Side-chain changes in a minibinder against a phenylalanine–tRNA ligase domain

The starting design was a 69-residue minibinder that sat with its third helix against the tRNA-binding domain of the Thermotoga maritima phenylalanine–tRNA ligase beta subunit. All structures and binding effects described here were computed, not measured.

Target sequence: FNVSGEIITARVIERFDHPASEKLIVCKVDTGKRIYTVITADKTVNEGDYVILALEGATLNNGLKIEPREFKGVISEGMLCSLEELGLEEKSDRVYRFPDPVELGVNVV

Starting binder sequence: MKKYKTIFDLSKEEMKELVKKIKKNYKDYDKYSNEERREILEKLTKERGVENFSFPTAELYLAKFDDSN

Modelled complex:
């Protein structure tokens, strides 16, 4: 189990199509403390969703260390996690969404 | 401490080759089910040394190198 670092609850407050890729969306993600720009390939993510955001320095179950990454001209400052990436499910096709509102900025690990 | 190779450890050149192979061998890849795309990506990334596969991560990184218009 290799999940560590700043992996926190957050809310998607804006969602728009990536200007240079039909497969990506750009999200503005509010942690209660600041707003991050985060790229995801999961087109089902929408404004108002409560999500799990992994920030720079976090390590996910797939061994990925989170750092700012450029996607077709837009810098993603973190990653919206699925349960597969957190090691909580064997297979998960989508970014996890909490069924009800949650307090923002709470570390989930 | 052992480091597991992830898809982000593939070079830009390796990723561009992967995208090209998908387009060549799986022309309707984007229309396949999640299960079918997962199987394809897991196989192709494992062949290139990826040890700890995650489907959402793999699709995200793949999109970075896809030249879709």
């Amino acid at each position: 189990f290799n999940v560590s670092g700043e992996i926190i609850t957050a809310r998607v407050i804006e969602r728009f199509d990536h200007p240079a890729s039909e497969k990506l969306i750009v999200c503005k993600v509010d942690t209660g403390k600041r707003i991050y720009t985060v790229i995801t390939a999961d087109k089902t993510v929408n404004e108002g969703d409560y999500v799990i955001l992994a920030l720079e320095g976090a390590t996910l179950n797939n061994g990925l260390k989170i750092e700012p990454r450029e996607f077709k001209g837009v810098i993603s400052e973190g990653m919206l996690c699925s349960l597969e990436e957190l090691g909580l499910e064997e297979k998960s096709d989508r970014v996890y969404r909490f069924p009800d509102p949650v307090e923002l900025g709470v570390n989930v690990v | 401490m052992k480091k597991y190779k992830t898809i982000f450890d593939l070079s830009k050149e390796e990723m561009k080759e992967l995208v090209k192979k998908i387009k060549k061998n799986y022309k309707d890849y984007d229309k396949y089910s999640n299960e079918e795309r997962r199987e394809i990506l897991e196989k192709l990334t494992k062949e290139r040394g990826v040890e700890n596969f995650s489907f959402p991560t793999a699709e995200l990184y793949l999109a970075k190198f896809d030249d879709s218009n």

On helix 3, binder Leu60 rested against target Ile39, Thr40 and Phe71, and binder Ala63 against target Leu24. Binder Ser54 and Thr57 hydrogen-bonded to target Glu85, while binder Arg38 formed salt bridges with target Glu84 and Asp93. Every change below was made in the binder and compared with the baseline, the best design up to that point.

Design 1. Lysine in place of Thr6, with arginine in place of Asp30, was predicted to diminish binding greatly. Of these loop residues, Thr6 had touched target Gly63 and Asp30 had paired with target Lys23. Charge repulsion at the former salt bridge was plausible, but no reliable pose emerged and the changes were not separated.

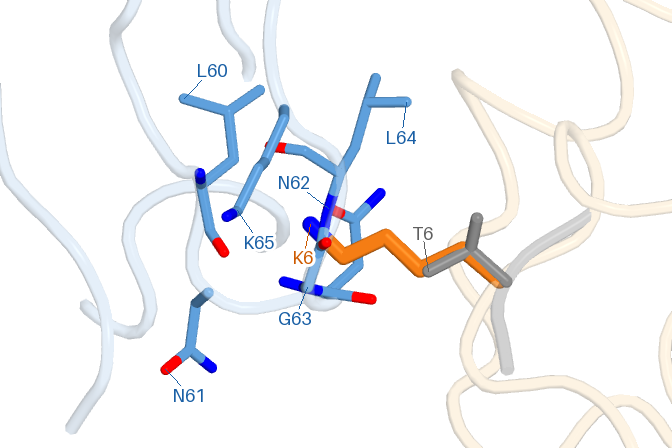
Lysine in place of Thr6, overlaid on the baseline pose near target Asn62, Gly63 and Leu64, with the old side chain gray, the new one orange and target residues blue. Only one of the repeated predictions is pictured each time, with dashes for its possible hydrogen bonds; only those that persist from model to model count as bonds in the text.

Design 2. Serine in place of Tyr61 was computed to be strongly unfavorable. This helix 3 tyrosine had no steady target contact, and the variant could not be placed with confidence, so contacts did not explain the loss.

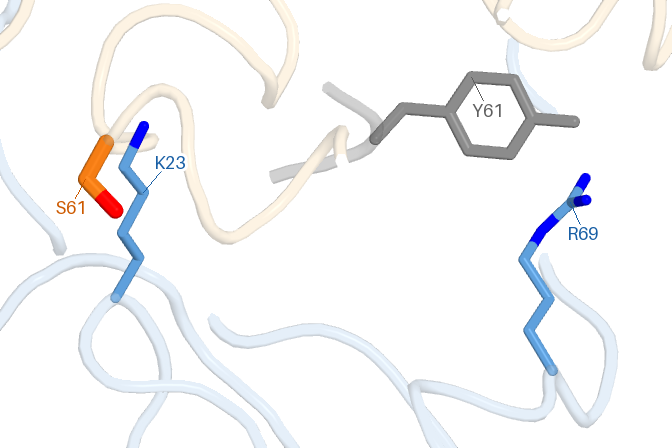
Serine in place of Tyr61, overlaid on the baseline pose with target Lys23 and Arg69.

Design 3. Threonine in place of Asn52 and tyrosine in place of Phe55 left predicted binding about the same. Loop position 52 still bonded to the backbone of target Asn62. On helix 3, the tyrosine kept the packing against target Asp93 and added a backbone hydrogen bond to target Ser82. Losses elsewhere, including the salt bridge from binder Arg38 to target Asp93, may have offset the gains. Neither change was kept.

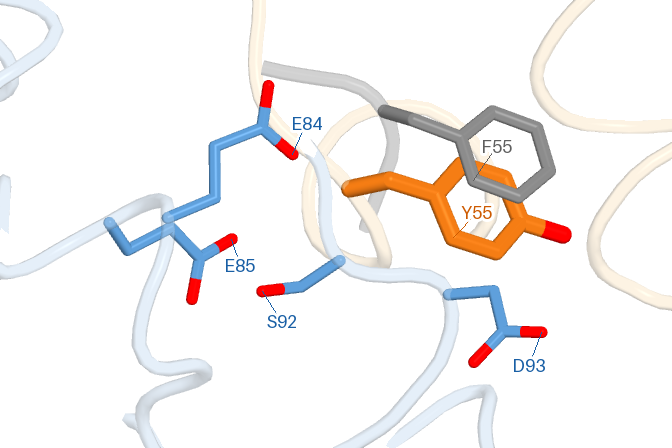
Tyrosine in place of Phe55, with target Glu84, Glu85, Ser92 and Asp93.

Design 4. Arginine in place of Tyr61 was predicted to diminish binding, and the pose was uncertain. Since both replacements fared poorly at a position without steady target contact, the tyrosine may have supported the binder's own fold.

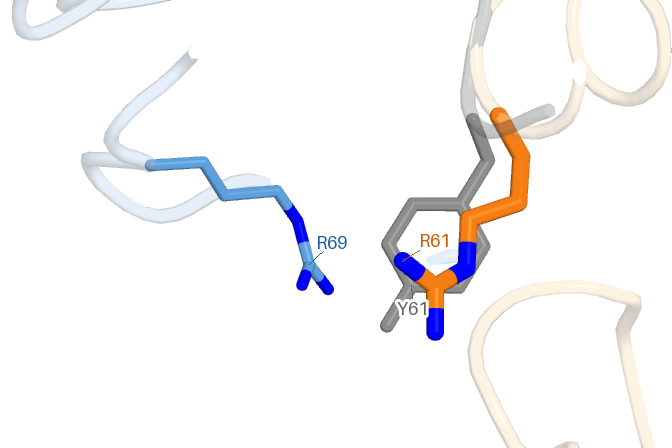
Arginine in place of Tyr61, with target Arg69.

Design 5. Together, asparagine in place of Thr6 and glutamine in place of Lys64 were computed to be roughly neutral. Where threonine had only touched target Gly63, asparagine hydrogen-bonded to the target backbone at Asn62 and Gly63. On helix 3, glutamine stayed against target Phe71 but lost the lysine's salt bridge and hydrogen bond to target Glu70. The starting design remained the baseline.

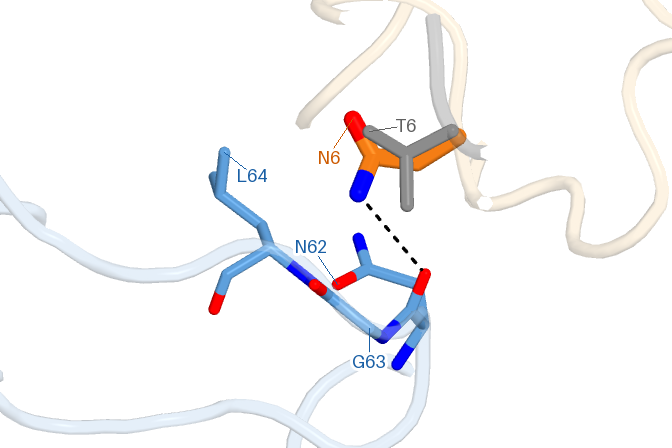
Asparagine in place of Thr6, with target Asn62, Gly63 and Leu64.

Design 6. Isoleucine in place of Ala63, with tryptophan in place of Asp67, was predicted to diminish binding sharply. Binder Ala63 had lain against target Leu24, whereas binder Asp67, in the terminal loop, had only grazed target Lys72. Added bulk may have crowded the interface, although no dependable pose was available to show it.

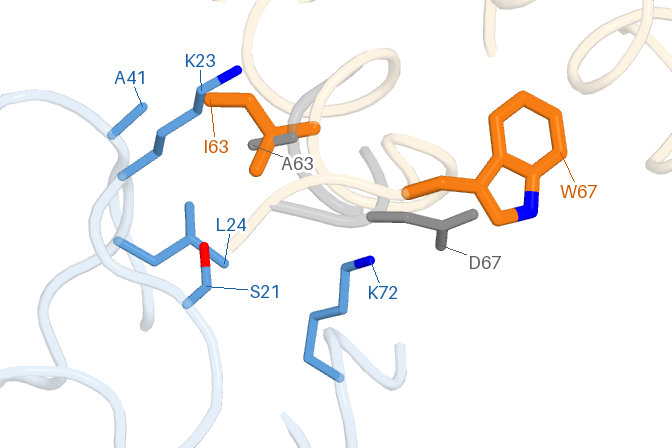
Isoleucine in place of Ala63 and tryptophan in place of Asp67, with target Lys23, Leu24, Ala41 and Lys72.

Design 7. On its own, asparagine in place of Thr6 was predicted to boost binding. It again replaced simple packing with hydrogen bonds to the target backbone at Asn62 and Gly63, and lay against target Asn62 and Leu64. An amide suits exposed loop backbone because it can both donate and accept hydrogen bonds. The result implied that glutamine at binder position 64 had cancelled this benefit in design 5. This design became the baseline.

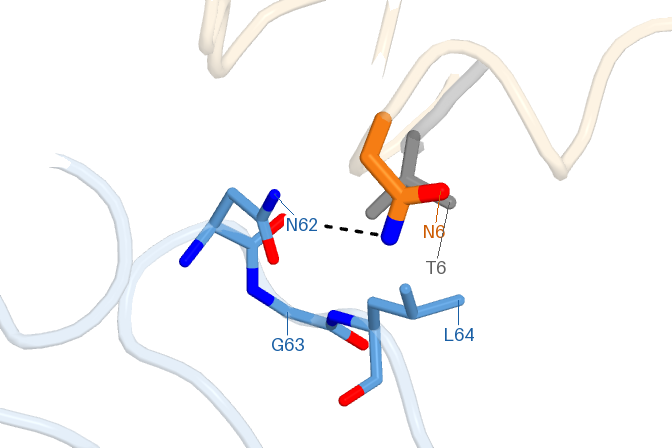
Asparagine in place of Thr6 as a single change, beside target Asn62, Gly63 and Leu64.

Design 8. Alanine in place of Ser54 and glutamine in place of Pro56 were computed to be highly favorable. In the loop before helix 3, alanine gave up the serine's hydrogen bond to target Glu85 and nestled against target Asn62, Glu84 and Glu85. The helical proline had merely touched target Glu85, whereas glutamine bonded to the target backbone at Asp42 and Asp93. Its long polar side chain may have helped, but neither change was tested alone. Both were carried forward.

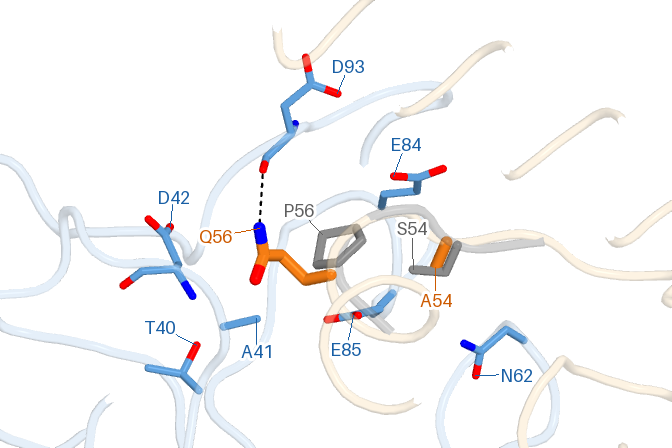
Glutamine in place of Pro56 and alanine in place of Ser54, with target Asp42, Asn62, Glu84, Glu85 and Asp93.

Design 9. Tyrosine in place of both Asn6 and Gln56 was predicted to diminish binding severely. Both amides had bonded to target backbone, and the variant had no well-defined placement. Rigid rings probably could not reproduce those bonds at one or both sites.

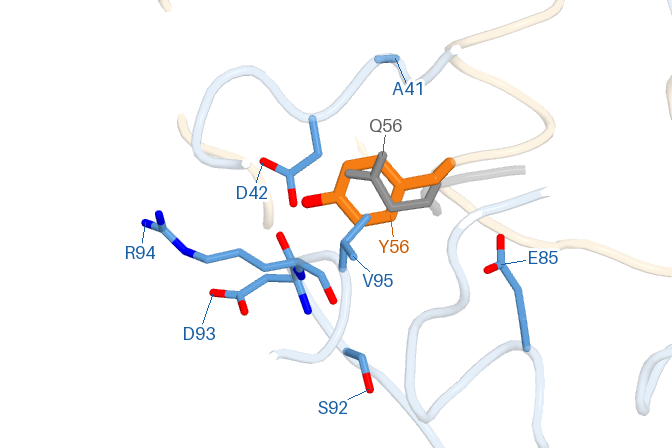
Tyrosine in place of Gln56, with target Asp42, Glu85, Asp93 and Arg94.

Design 10. Lysine in place of Glu17, with glycine in place of Thr57, was computed to be favorable. Position 17, on helix 1, had no steady target contact before or after. Glycine lost the threonine's side-chain bonds to target Asn62 and Glu85 but kept its backbone bond to the latter. Neighboring binder Gln56 exchanged its bond to the backbone of target Asp93 for bonds to target Thr40, Glu85 and the Leu80 backbone. The smaller residue may have let helix 3 settle differently, though the two changes were not separated. Both entered the baseline.

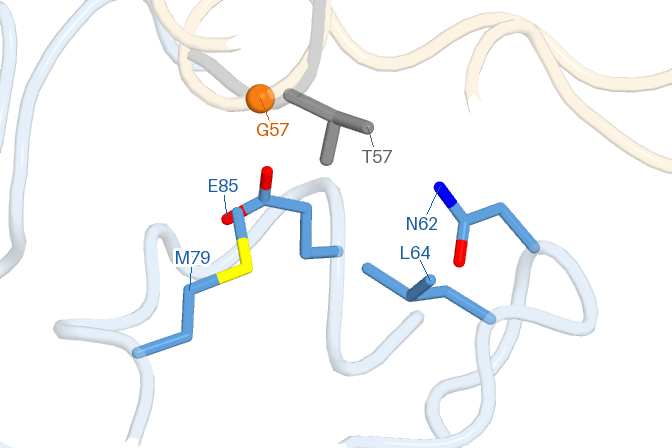
Glycine in place of Thr57, with target Asn62, Leu64, Met79 and Glu85.

Design 11. Tryptophan in place of Phe55 was predicted to diminish binding greatly. The larger ring kept the existing contacts and also reached target Asp42. However, binder Arg38 lost its salt bridge to target Asp93 and lay near the like-charged target Lys91, while binder Asp67 lost its pairing with target Lys72. The extra bulk appeared to disturb charge pairs elsewhere.

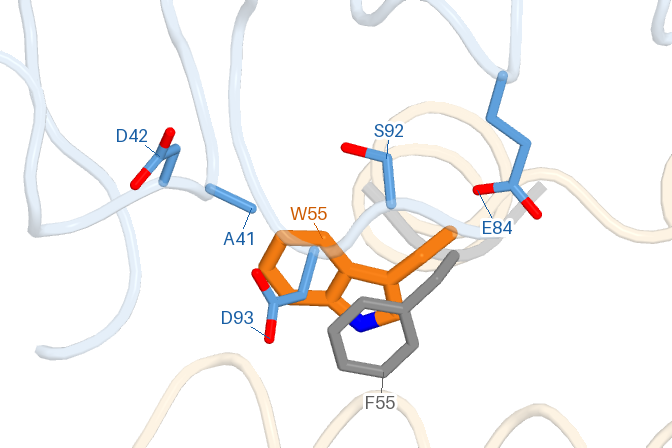
Tryptophan in place of Phe55, with target Asp42, Glu84 and Asp93.

Design 12. Lysine in place of Asn34 and arginine in place of Gly57 were computed to be very unfavorable. On helix 2, the lysine still touched target Asp93 but brought positive charge near target Arg94. The arginine gained a salt bridge with target Glu85, yet binder Asn6 and Arg38 lost hydrogen bonds to the target backbone. Repulsion, crowding or both may have outweighed the new pair.

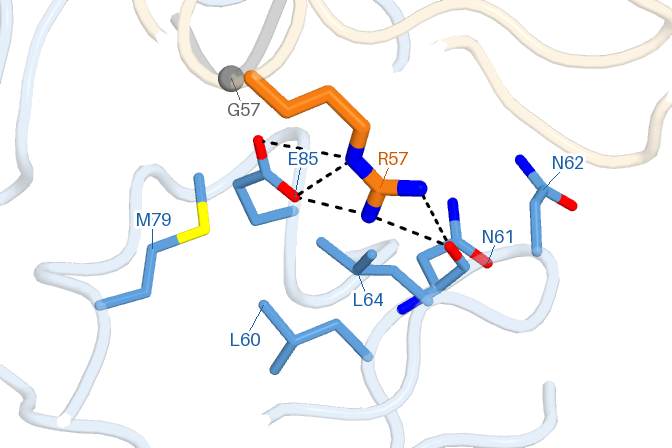
Arginine in place of Gly57, with target Asn61, Leu64 and Glu85.

Design 13. With tyrosine in place of Lys64, binding was predicted to diminish. The ring lay against target Leu24, Arg69 and Phe71, but the lysine's hydrogen bonds with target Glu70 and Lys72 disappeared, and binder Leu60 lost contact with target Phe71. As in design 5, packing seemed a poor substitute for the lysine's polar contacts.

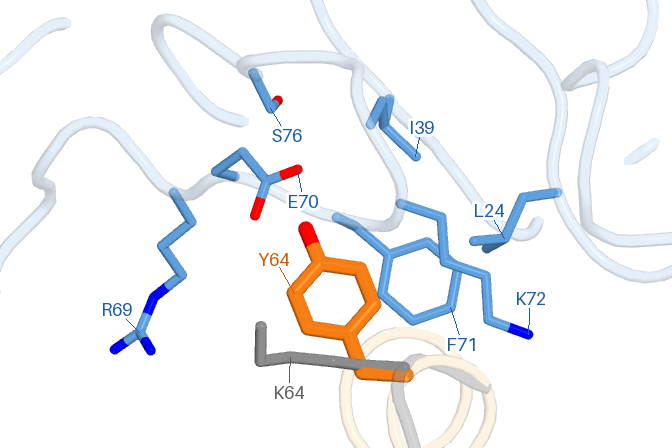
Tyrosine in place of Lys64, with target Leu24, Arg69, Glu70, Phe71 and Lys72.

Design 14. Methionine in place of Glu59 was computed to be strongly unfavorable. This helix 3 glutamate had only brushed target Ala41, and the variant gave no trustworthy pose, leaving the loss unexplained.

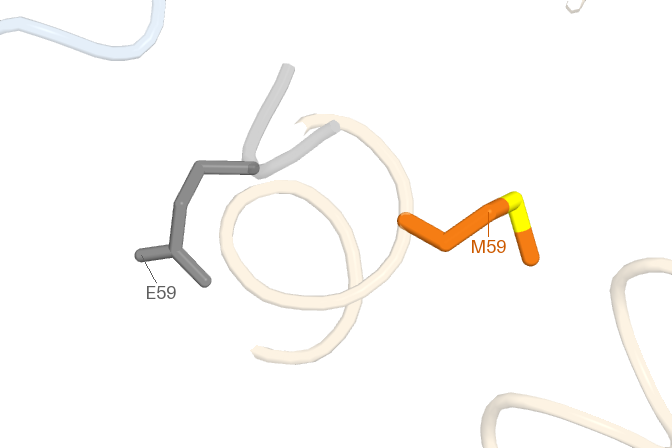
Methionine in place of Glu59, overlaid on the baseline pose, with no target residue near enough to draw.

Design 15. Asparagine in place of Phe53, with arginine in place of Phe55, was predicted to diminish binding steeply. Loop position 53 made only marginal contact with target Glu84 in either form. Arginine turned the packing against target Asp93 into a salt bridge, but binder Gln56 lost its bonds to target Leu80 and Glu85. One or both phenylalanines may have helped to position the start of helix 3.

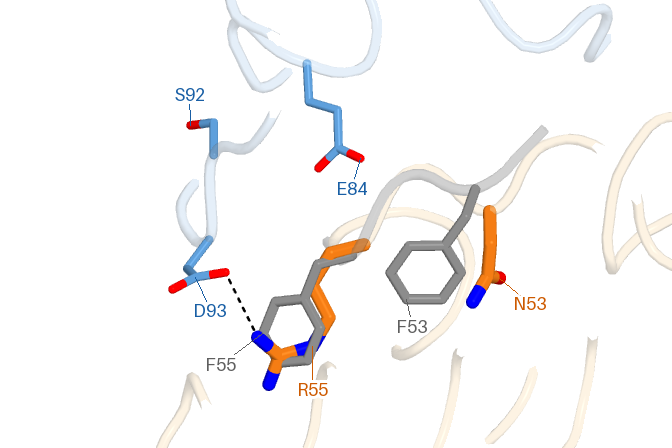
Arginine in place of Phe55 and asparagine in place of Phe53, with target Glu84, Ser92 and Asp93.

Design 16. Histidine in place of Phe53 and tyrosine in place of Ala54 were computed to be highly unfavorable. Position 53 still scarcely reached the target, while the tyrosine added contact with target Asn62. Hydrogen bonds were lost from the backbone of binder Phe55 to target Glu84 and from binder Gln56 to target Thr40. Crowding at position 54 was a possible cause, as was the removal of Phe53, shared with design 15.

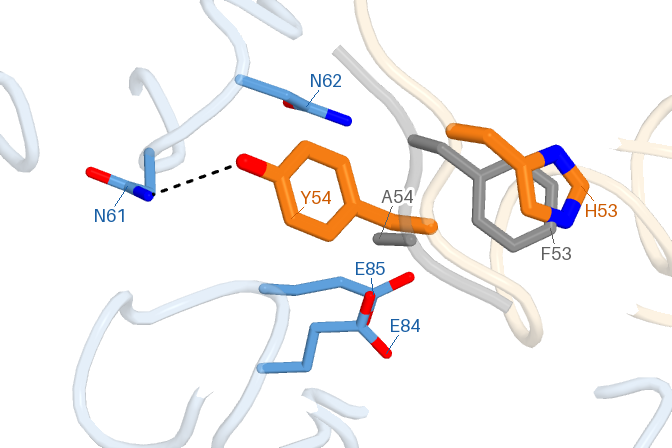
Tyrosine in place of Ala54 and histidine in place of Phe53, with target Asn61, Asn62, Glu84 and Glu85.

Design 10 was the best overall and was predicted to bind far better than the starting design. It carried the new binder residues Asn6, Lys17, Ala54, Gln56 and Gly57, and its interface was modelled with confidence.

Final binder sequence: MKKYKNIFDLSKEEMKKLVKKIKKNYKDYDKYSNEERREILEKLTKERGVENFAFQGAELYLAKFDDSN

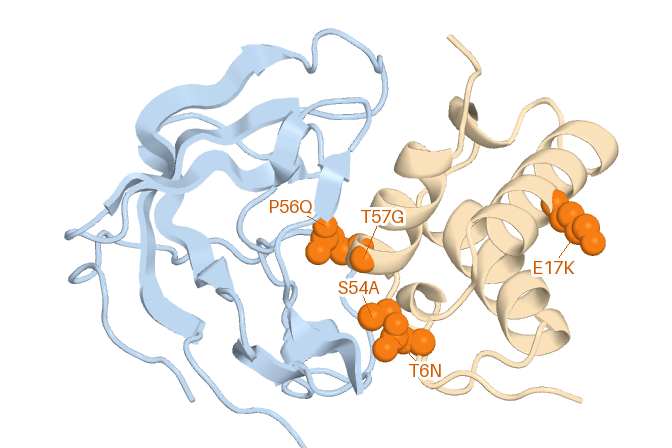
The final complex, with the target pale blue, the binder pale orange and the side chains that differ from the start as orange spheres.

For this target, the predictions favored an interface centered on binder helix 3. At its start, small residues at positions 54 and 57 lay beside target Glu85, a phenylalanine-sized ring at 55 met target Asp93, and glutamine at 56 bonded to target Thr40, Leu80 and Glu85. Farther along, binder Leu60 and Ala63 covered the hydrophobic target residues Ile39, Phe71 and Leu24, and lysine was preferred at 64. Around the helix, asparagine at binder position 6 engaged the target backbone at Asn62, binder Arg38 paired with target Glu84 and Asp93, and binder aspartates at 30, 66 and 67 met target Lys23 or Lys72.

The predictions disfavored designs with bulky residues at binder positions 54, 57 or 63, tryptophan at 55, rings replacing the amides at 6 and 56, or new positive charge near target Lys23 or Arg94, although most of this evidence came from paired changes. They also favored retaining binder Glu59, Tyr61 and probably Phe53, despite their scant contact with the target.